Researcher: How can a nanobody cover exposed hydrophobic side chains while accommodating the arginines and aspartates around them? That is the problem at this mostly helical site on a DUF1330 domain-containing protein from Actinomycetota.

The target is: MPEPQKPLHLCCLLWAHDDTADALTRYEDTVLDLLAEHGGAVVSRVIGAGHDGTPHEVQILSMADRDALDAYLADPRRVALADERDRTIARTDVFEVDIRTGGTSSL

The starting nanobody is: EVQLVESGGGVVQPGGSLRLSCAASGSILDIFLLYWYRQAAGIERELIATISSNGVIYYVDSVKGRFTISRDNSENTMYLQMNSLRAEDTGLYYCAASLLSEPWGPSYWGQGTLVTVSS

The two are predicted to dock like this:
Amino acid sequence: MPEPQKPLHLCCLLWAHDDTADALTRYEDTVLDLLAEHGGAVVSRVIGAGHDGTPHEVQILSMADRDALDAYLADPRRVALADERDRTIARTDVFEVDIRTGGTSSL
Amino acid sequence: EVQLVESGGGVVQPGGSLRLSCAASGSILDIFLLYWYRQAAGIERELIATISSNGVIYYVDSVKGRFTISRDNSENTMYLQMNSLRAEDTGLYYCAASLLSEPWGPSYWGQGTLVTVSS
């Protein structure tokens, strides 16, 4: 039988520019809809107020592999929104994570 | 680090052509996307074309069919062939790059090269 293929899980942290938080959310609504066409999914997406240096959005994303991520990032429909991204997102941090269930809950 | 230097700007009449170059140096193997932007006086810089490391190309509608982006990996240079130029194409043209490590948007910018389309 084939070996299981572990998906690529990412934590994405996004900070808005001043007064662009709503626009950041709308931009992300649009581009995240493209993930499914590239073998990806939004595992979790949370939106905060961005106070005290905290990110406006934290997203846990699943992609099939790095090639799928690269195809999503280079998708012309996403790239077409580059000017909007530049105006609305001040900082992006992305890093690979492992997703765990159970343990200590933060509810 | 990546350094980008544009060249090839100049003055041209409407209907004319220009070819812009963007020479990349430094950590060029790390480049994910290459971009052309332009900025007319008094307005925000706008994206006009991109090319990815695996050859995926995007153009905005206003330049589609008139401009051609290309790259020459042996010379680490990106080009923008601009044909059928119009007065509204006048502006400062920038190249930009994103890295594989930060592929979501451009992190490096050139200084710009001026294109003037006037009769």

Modeller: Every structure here is predicted, and every effect rests on a computed assessment of the interface, not a measurement. Numbering is sequential along each chain, not by an antibody scheme.

Researcher: Would p.Phe32Arg + p.Ser52Gly be expected to raise or lower binding?

Modeller: Most likely lower it, greatly. Phe32 in CDR1 rests against target Asp70, Leu73 and Ala74, while Ser52 in CDR2 only grazes Ala74. The variant cannot be placed reliably, so blaming the lost ring is an inference.

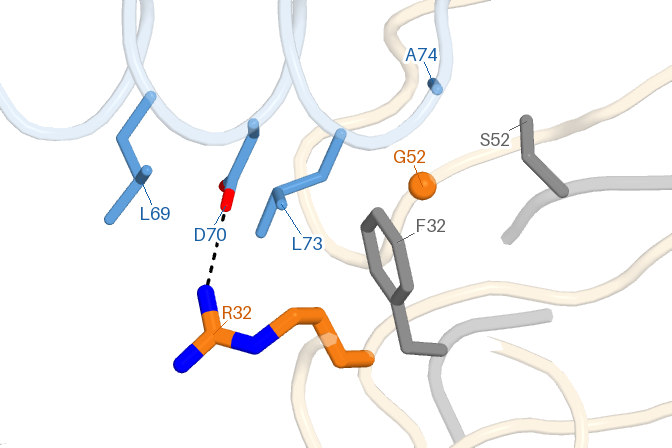
The p.Phe32Arg + p.Ser52Gly substitutions near target Asp70, Leu73 and Ala74, with old side chains gray, new ones orange and target residues blue. Throughout, dashed lines are the polar contacts of just the one model drawn; the description keeps to bonds found in a majority of the models.

Researcher: Is binding diminished in the p.Phe32Tyr + p.Ile57Met variant?

Modeller: Yes, it is predicted to be. No dependable binding arrangement emerges. Ile57 in CDR2 only brushes target Pro76, so the added hydroxyl at binder position 32 may be the problem, though neither substitution is isolated.

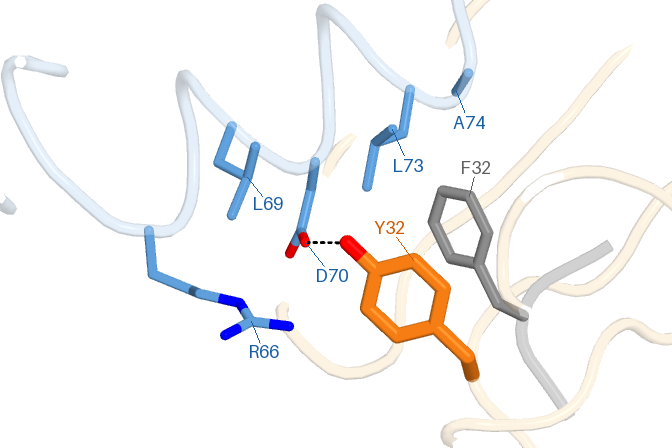
The p.Phe32Tyr substitution with target Asp70, Leu73 and Ala74.

Researcher: Suppose p.Leu100Arg were present. Would this become a poorer binder?

Modeller: No, a better one by prediction. This CDR3 residue keeps its backbone hydrogen bond with target Arg66 and adds a salt bridge to Asp70, which leucine cannot make. That pairing probably explains the gain, and this becomes the parent sequence.

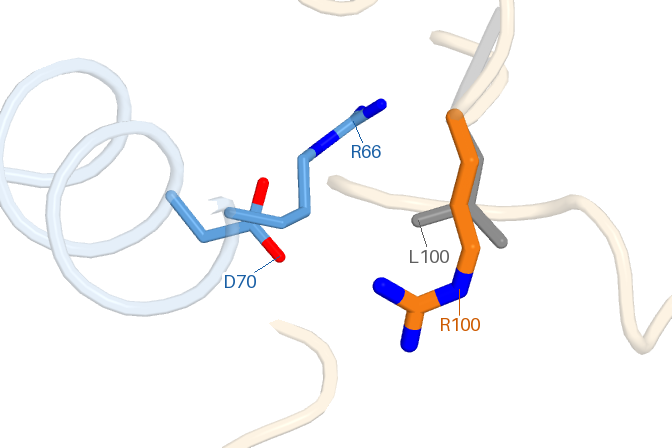
The p.Leu100Arg substitution with target Arg66 and Asp70.

Researcher: With p.Tyr58Val + p.Trp104Gln, would you call the result stronger or weaker?

Modeller: Much weaker, as modelled. Tyr58 in CDR2 covers target Pro76, Val79 and Ala80; Trp104 in CDR3 lies against target Arg85, Thr92 and Val94. Losing both rings presumably sacrifices buried surface, although the variant's placement is uncertain.

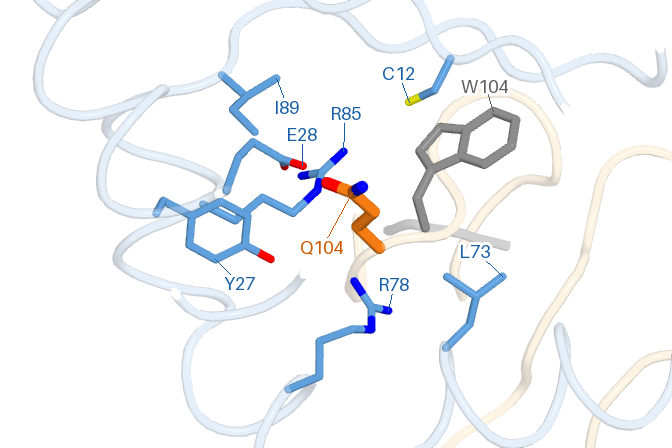
The p.Trp104Gln substitution with target residues including Leu73, Arg78 and Arg85.

Researcher: Is the p.Phe32Val + p.Thr50Ile variant going to bind worse?

Modeller: Yes, worse in the prediction. Binder Val32 scarcely reaches target Asp70. Ile50 in CDR2 adds target Ala74 and Pro76 to threonine's Val79 contact, but the binder shifts, and its Val56 and Tyr58 lose packing. The new contacts apparently fail to compensate.

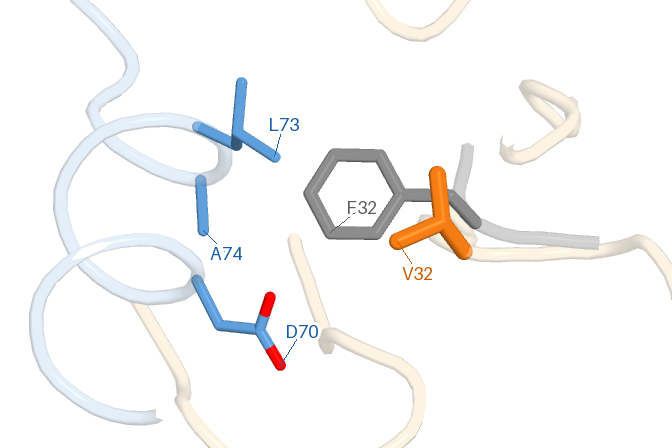
The p.Phe32Val substitution with target Asp70, Leu73 and Ala74.

Researcher: Relative to the parent sequence, would p.Tyr58Glu + p.Arg100Gly raise or lower binding?

Modeller: It is expected to lower it sharply. No trustworthy arrangement is found. Plausibly, glutamate suits the target's nonpolar Pro76, Val79 and Ala80 poorly, while glycine forfeits the salt bridge to Asp70.

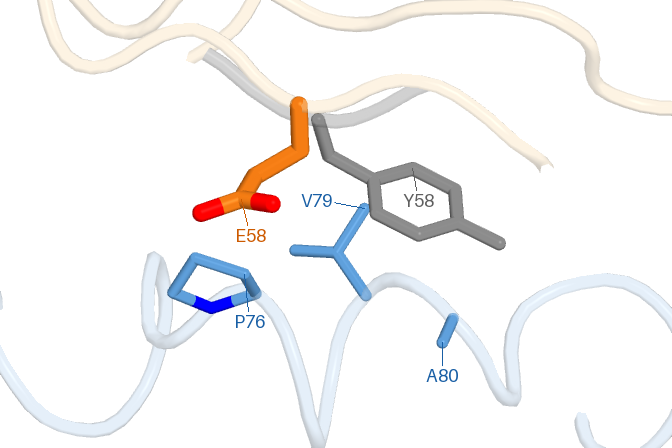
The p.Tyr58Glu substitution, overlaid on the earlier design's pose, with target Pro76, Val79 and Ala80.

Researcher: Is binding diminished with p.Arg100Leu + p.Glu102Asp?

Modeller: Yes, computed binding is diminished. Leucine retains the backbone hydrogen bond to target Arg66 but loses the Asp70 salt bridge, the likely cause. In CDR3, Glu102 has no steady partner, and its replacement merely skims target Thr92.

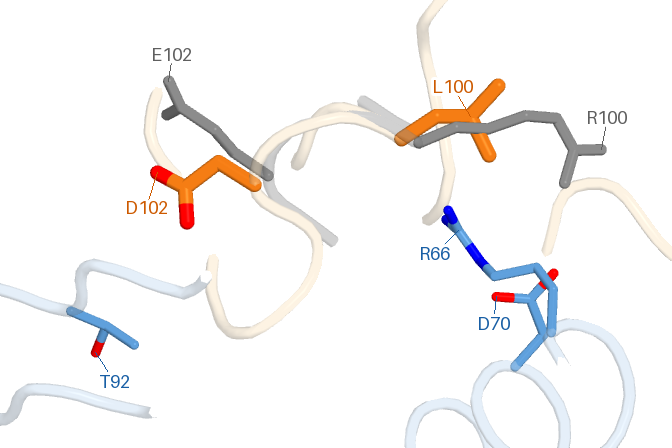
The p.Arg100Leu + p.Glu102Asp substitutions with target Arg66, Asp70 and Thr92.

Researcher: Suppose p.Phe32Ser were present. Would the binder be poorer?

Modeller: Yes, far poorer by prediction. Small, polar serine holds none of phenylalanine's contacts with target Asp70, Leu73 and Ala74, and framework Leu47 loses its backbone hydrogen bond to target Asp83. This single substitution isolates the importance of the binder's Phe32.

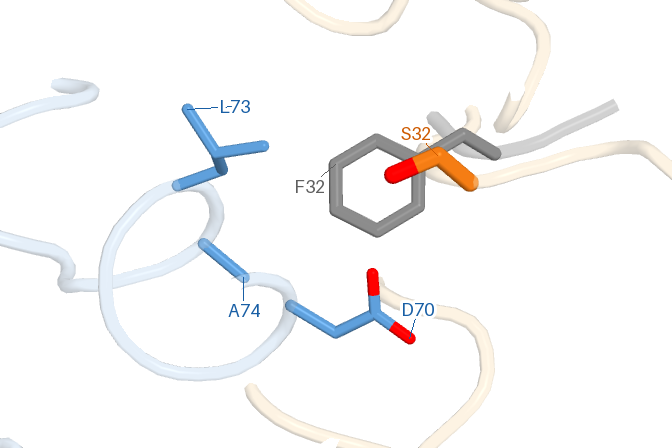
The p.Phe32Ser substitution with target Asp70, Leu73 and Ala74.

Researcher: Would p.Phe32Trp + p.Leu33Val make a stronger or weaker binder?

Modeller: A much weaker one, as modelled. The complex has no reliable geometry. Tryptophan may be too bulky for phenylalanine's place, but shortening CDR1's Leu33, which lightly touches target Leu73 and Val79, could also contribute.

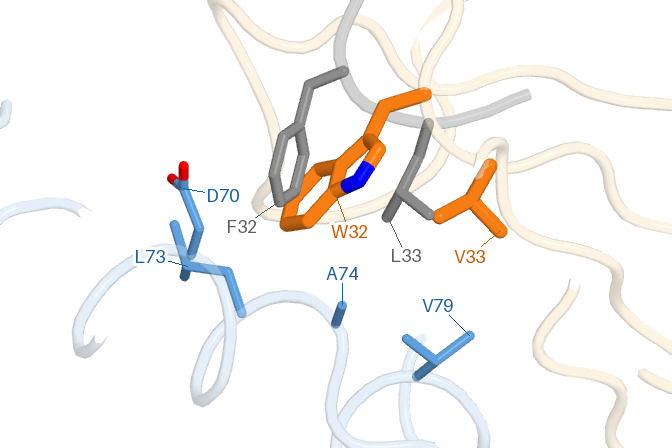
The p.Phe32Trp + p.Leu33Val substitutions with target Asp70, Leu73, Ala74 and Val79.

Researcher: Is p.Arg100Ser + p.Trp104Tyr going to bind worse?

Modeller: Yes, that is the prediction. Tyrosine preserves tryptophan's backbone hydrogen bond to target Arg78 and its packing against Arg85, Thr92 and Val94. Serine, however, lets go of target Arg66 and Asp70, and some CDR2 packing disappears, which may account for the decline.

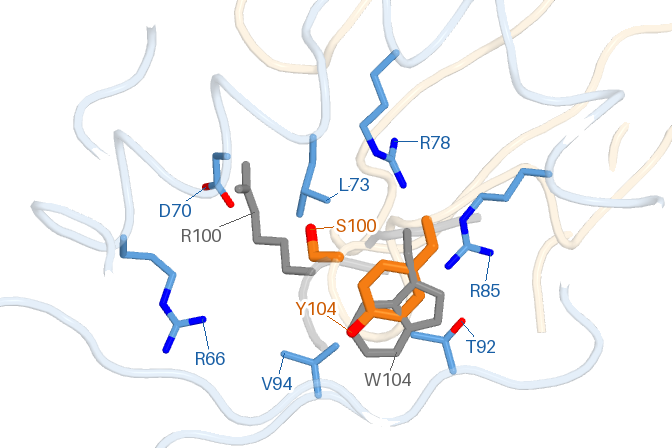
The p.Arg100Ser + p.Trp104Tyr substitutions with target Arg66, Asp70, Arg85, Thr92 and Val94.

Researcher: Would p.Trp104Ser alone raise or lower binding?

Modeller: It is expected to lower it greatly. Serine makes only glancing contact with target Arg78, Arg85 and Thr92, and none with Val94. This region seems to need a large side chain to fill it.

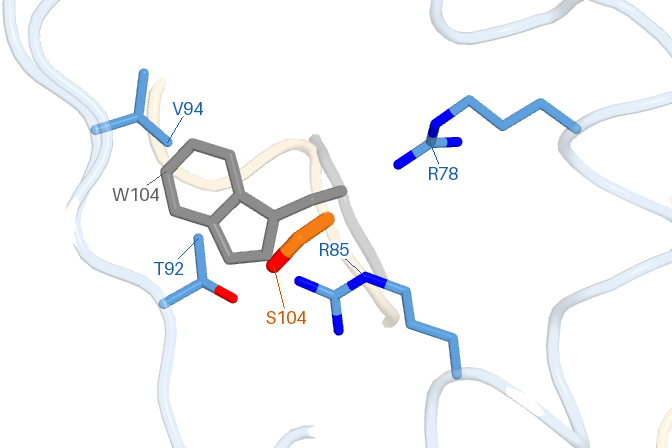
The p.Trp104Ser substitution with target Arg78, Arg85, Thr92 and Val94.

Researcher: Is binding diminished in the p.Pro103Glu variant?

Modeller: Yes, severely, in the prediction. Pro103 in CDR3 sits against target Leu73, whereas glutamate finds no steady partner. The binder shifts, and its Trp104 trades target Arg85 and Thr92 for Leu10, Leu61 and Leu69. In this parent sequence, proline may help position the loop.

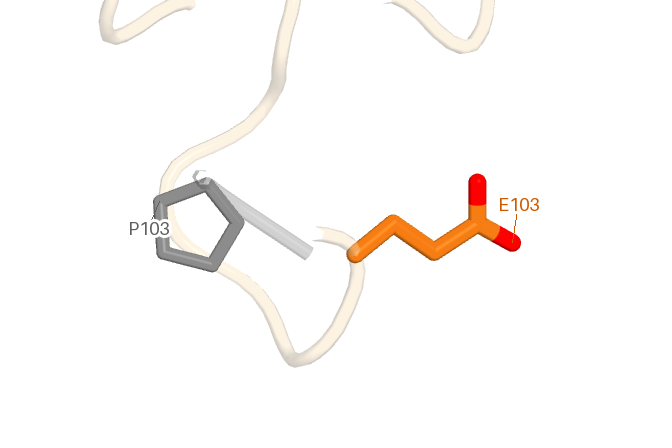
The p.Pro103Glu substitution, with the old binder overlaid on the new pose.

Researcher: Suppose p.Arg100Ser + p.Trp104Phe were present. Would the binder be poorer?

Modeller: Yes, far poorer as computed. Serine again abandons target Arg66 and Asp70, while phenylalanine keeps tryptophan's partners and adds target Leu73. The matching tyrosine variant suffers less, suggesting that its hydroxyl helps, but the contacts do not show how.

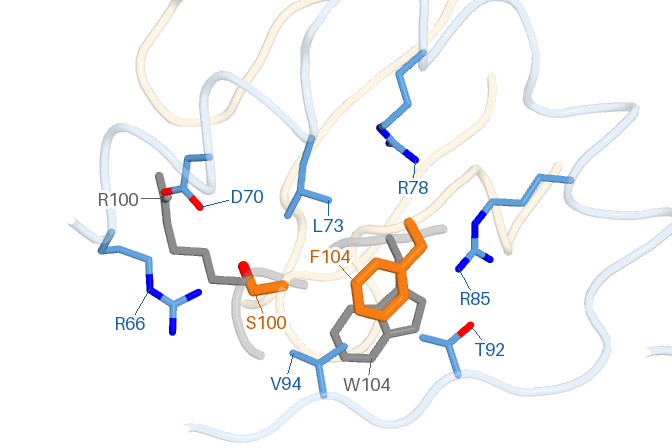
The p.Arg100Ser + p.Trp104Phe substitutions with target Arg66, Asp70, Leu73, Arg85 and Val94.

Researcher: With p.Val56Ser + p.Ser98Ile, would you call the result stronger or weaker?

Modeller: Stronger, by prediction, and it becomes the parent sequence. Position 56 in CDR2 loses its contact with target Pro76, and position 98 in CDR3 has no steady contact before or after. The binder shifts: its Leu33 and Tyr35 replace Thr50 and Tyr58 against target Val79, and Leu33 also meets target Ala74. The benefit seems indirect, and neither substitution can be credited alone.

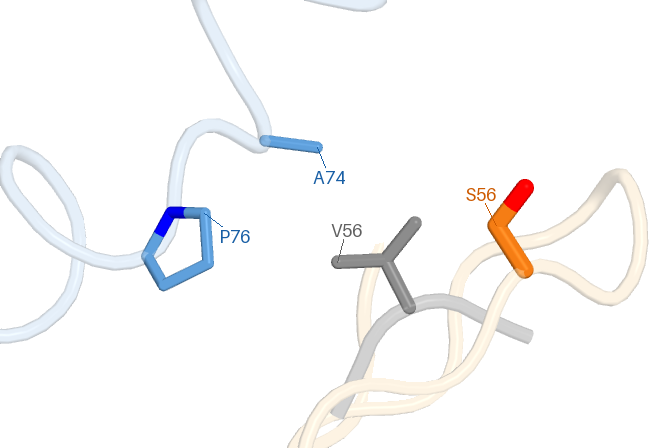
The p.Val56Ser substitution with target Ala74 and Pro76.

Researcher: Is p.Tyr35Leu + p.Gly105Ile going to bind worse?

Modeller: No, about equally as modelled, so the parent sequence stays. Leu35 in CDR1 still covers target Val79, and Ile105 in CDR3 rests on target Arg85 and Asp86, where glycine only grazes Arg85. Framework Tyr37 loses its hold on target Ala80, so gains and losses may cancel.

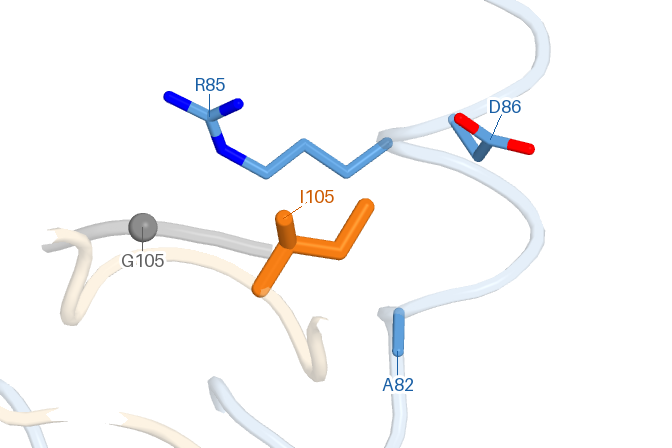
The p.Gly105Ile substitution, with the old binder overlaid on the new pose, beside target Ala82, Arg85 and Asp86.

Researcher: Would p.Pro103Glu + p.Ser107Asp be expected to raise or lower binding?

Modeller: Raise it, most likely, and both are carried forward. Binder Glu103 now keeps proline's contact with target Leu73 and forms a salt bridge to Arg66, despite nearby Asp70. Binder Arg100 mirrors it, regaining its bridge to target Asp70 while close to Arg66. Ser107 in CDR3 brushes target Ala82 and Asp86; aspartate brushes only Ala82. Since glutamate alone fares badly in the earlier parent sequence, its fit may depend on the shifted pose or on the accompanying aspartate.

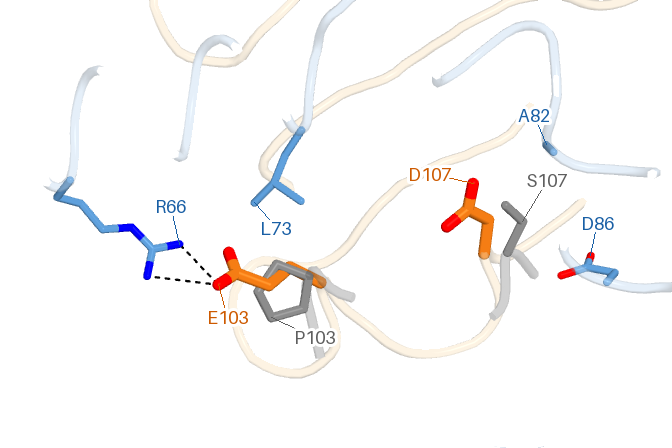
The p.Pro103Glu + p.Ser107Asp substitutions with target Arg66, Leu73, Ala82 and Asp86.

Researcher: Is binding diminished with p.Phe32Arg + p.Tyr35Ala?

Modeller: Yes, predicted binding is greatly diminished. Arginine forms a salt bridge with target Asp70 and still touches Leu73, but loses Ala74, while alanine cannot reach Val79. An added charge pair apparently cannot replace the packing of both rings.

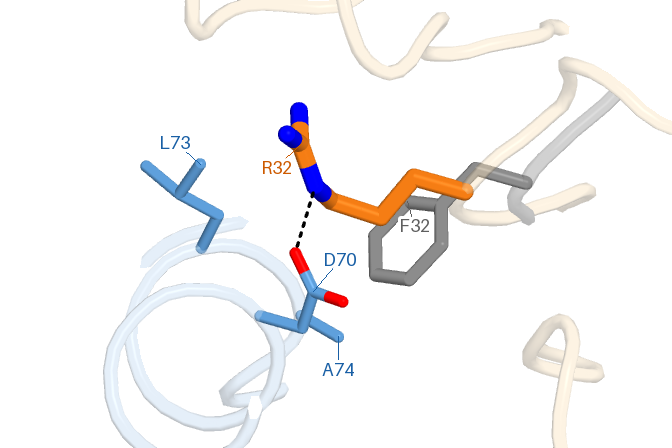
The p.Phe32Arg substitution with target Asp70, Leu73 and Ala74.

Researcher: Which design is best overall?

Modeller: The one carrying p.Val56Ser + p.Ser98Ile + p.Leu100Arg + p.Pro103Glu + p.Ser107Asp. It is predicted to bind far better than the starting nanobody, with a confidently modelled interface.

Its sequence is: EVQLVESGGGVVQPGGSLRLSCAASGSILDIFLLYWYRQAAGIERELIATISSNGSIYYVDSVKGRFTISRDNSENTMYLQMNSLRAEDTGLYYCAAILRSEEWGPDYWGQGTLVTVSS

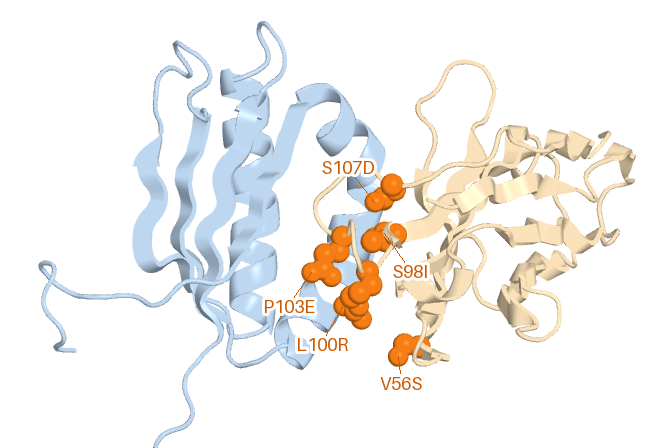
The whole final complex, with the target pale blue, the binder pale orange and side chains that differ from the start as orange spheres.

Researcher: What does this target want from a binder?

Modeller: The predictions favor a hydrophobic center. That means phenylalanine at binder position 32, over target Leu73 and Ala74, and tryptophan at 104, against target Leu69, Tyr72, Leu73, Thr92 and Val94. Nonpolar or aromatic side chains at binder positions 33, 35, 47 and 58 cover the target's Pro76, Val79 and Ala80, while binder Tyr37 hydrogen-bonds to the nearby target backbone.

Around that center, they favor complementary charges: CDR3's Arg100 and Glu103 pair with target Asp70 and Arg66, and framework Glu44 and Arg45 with target Arg87 and Asp83. The binder's Glu103 is favored only in the design that also has Ser56, Ile98 and Asp107.

They argue against small polar residues at binder positions 32 and 104, against giving up its Arg100, and against trading aromatic packing for a salt bridge. Even aromatic replacements for its Phe32 or Trp104 find no support, though these appear only alongside other substitutions.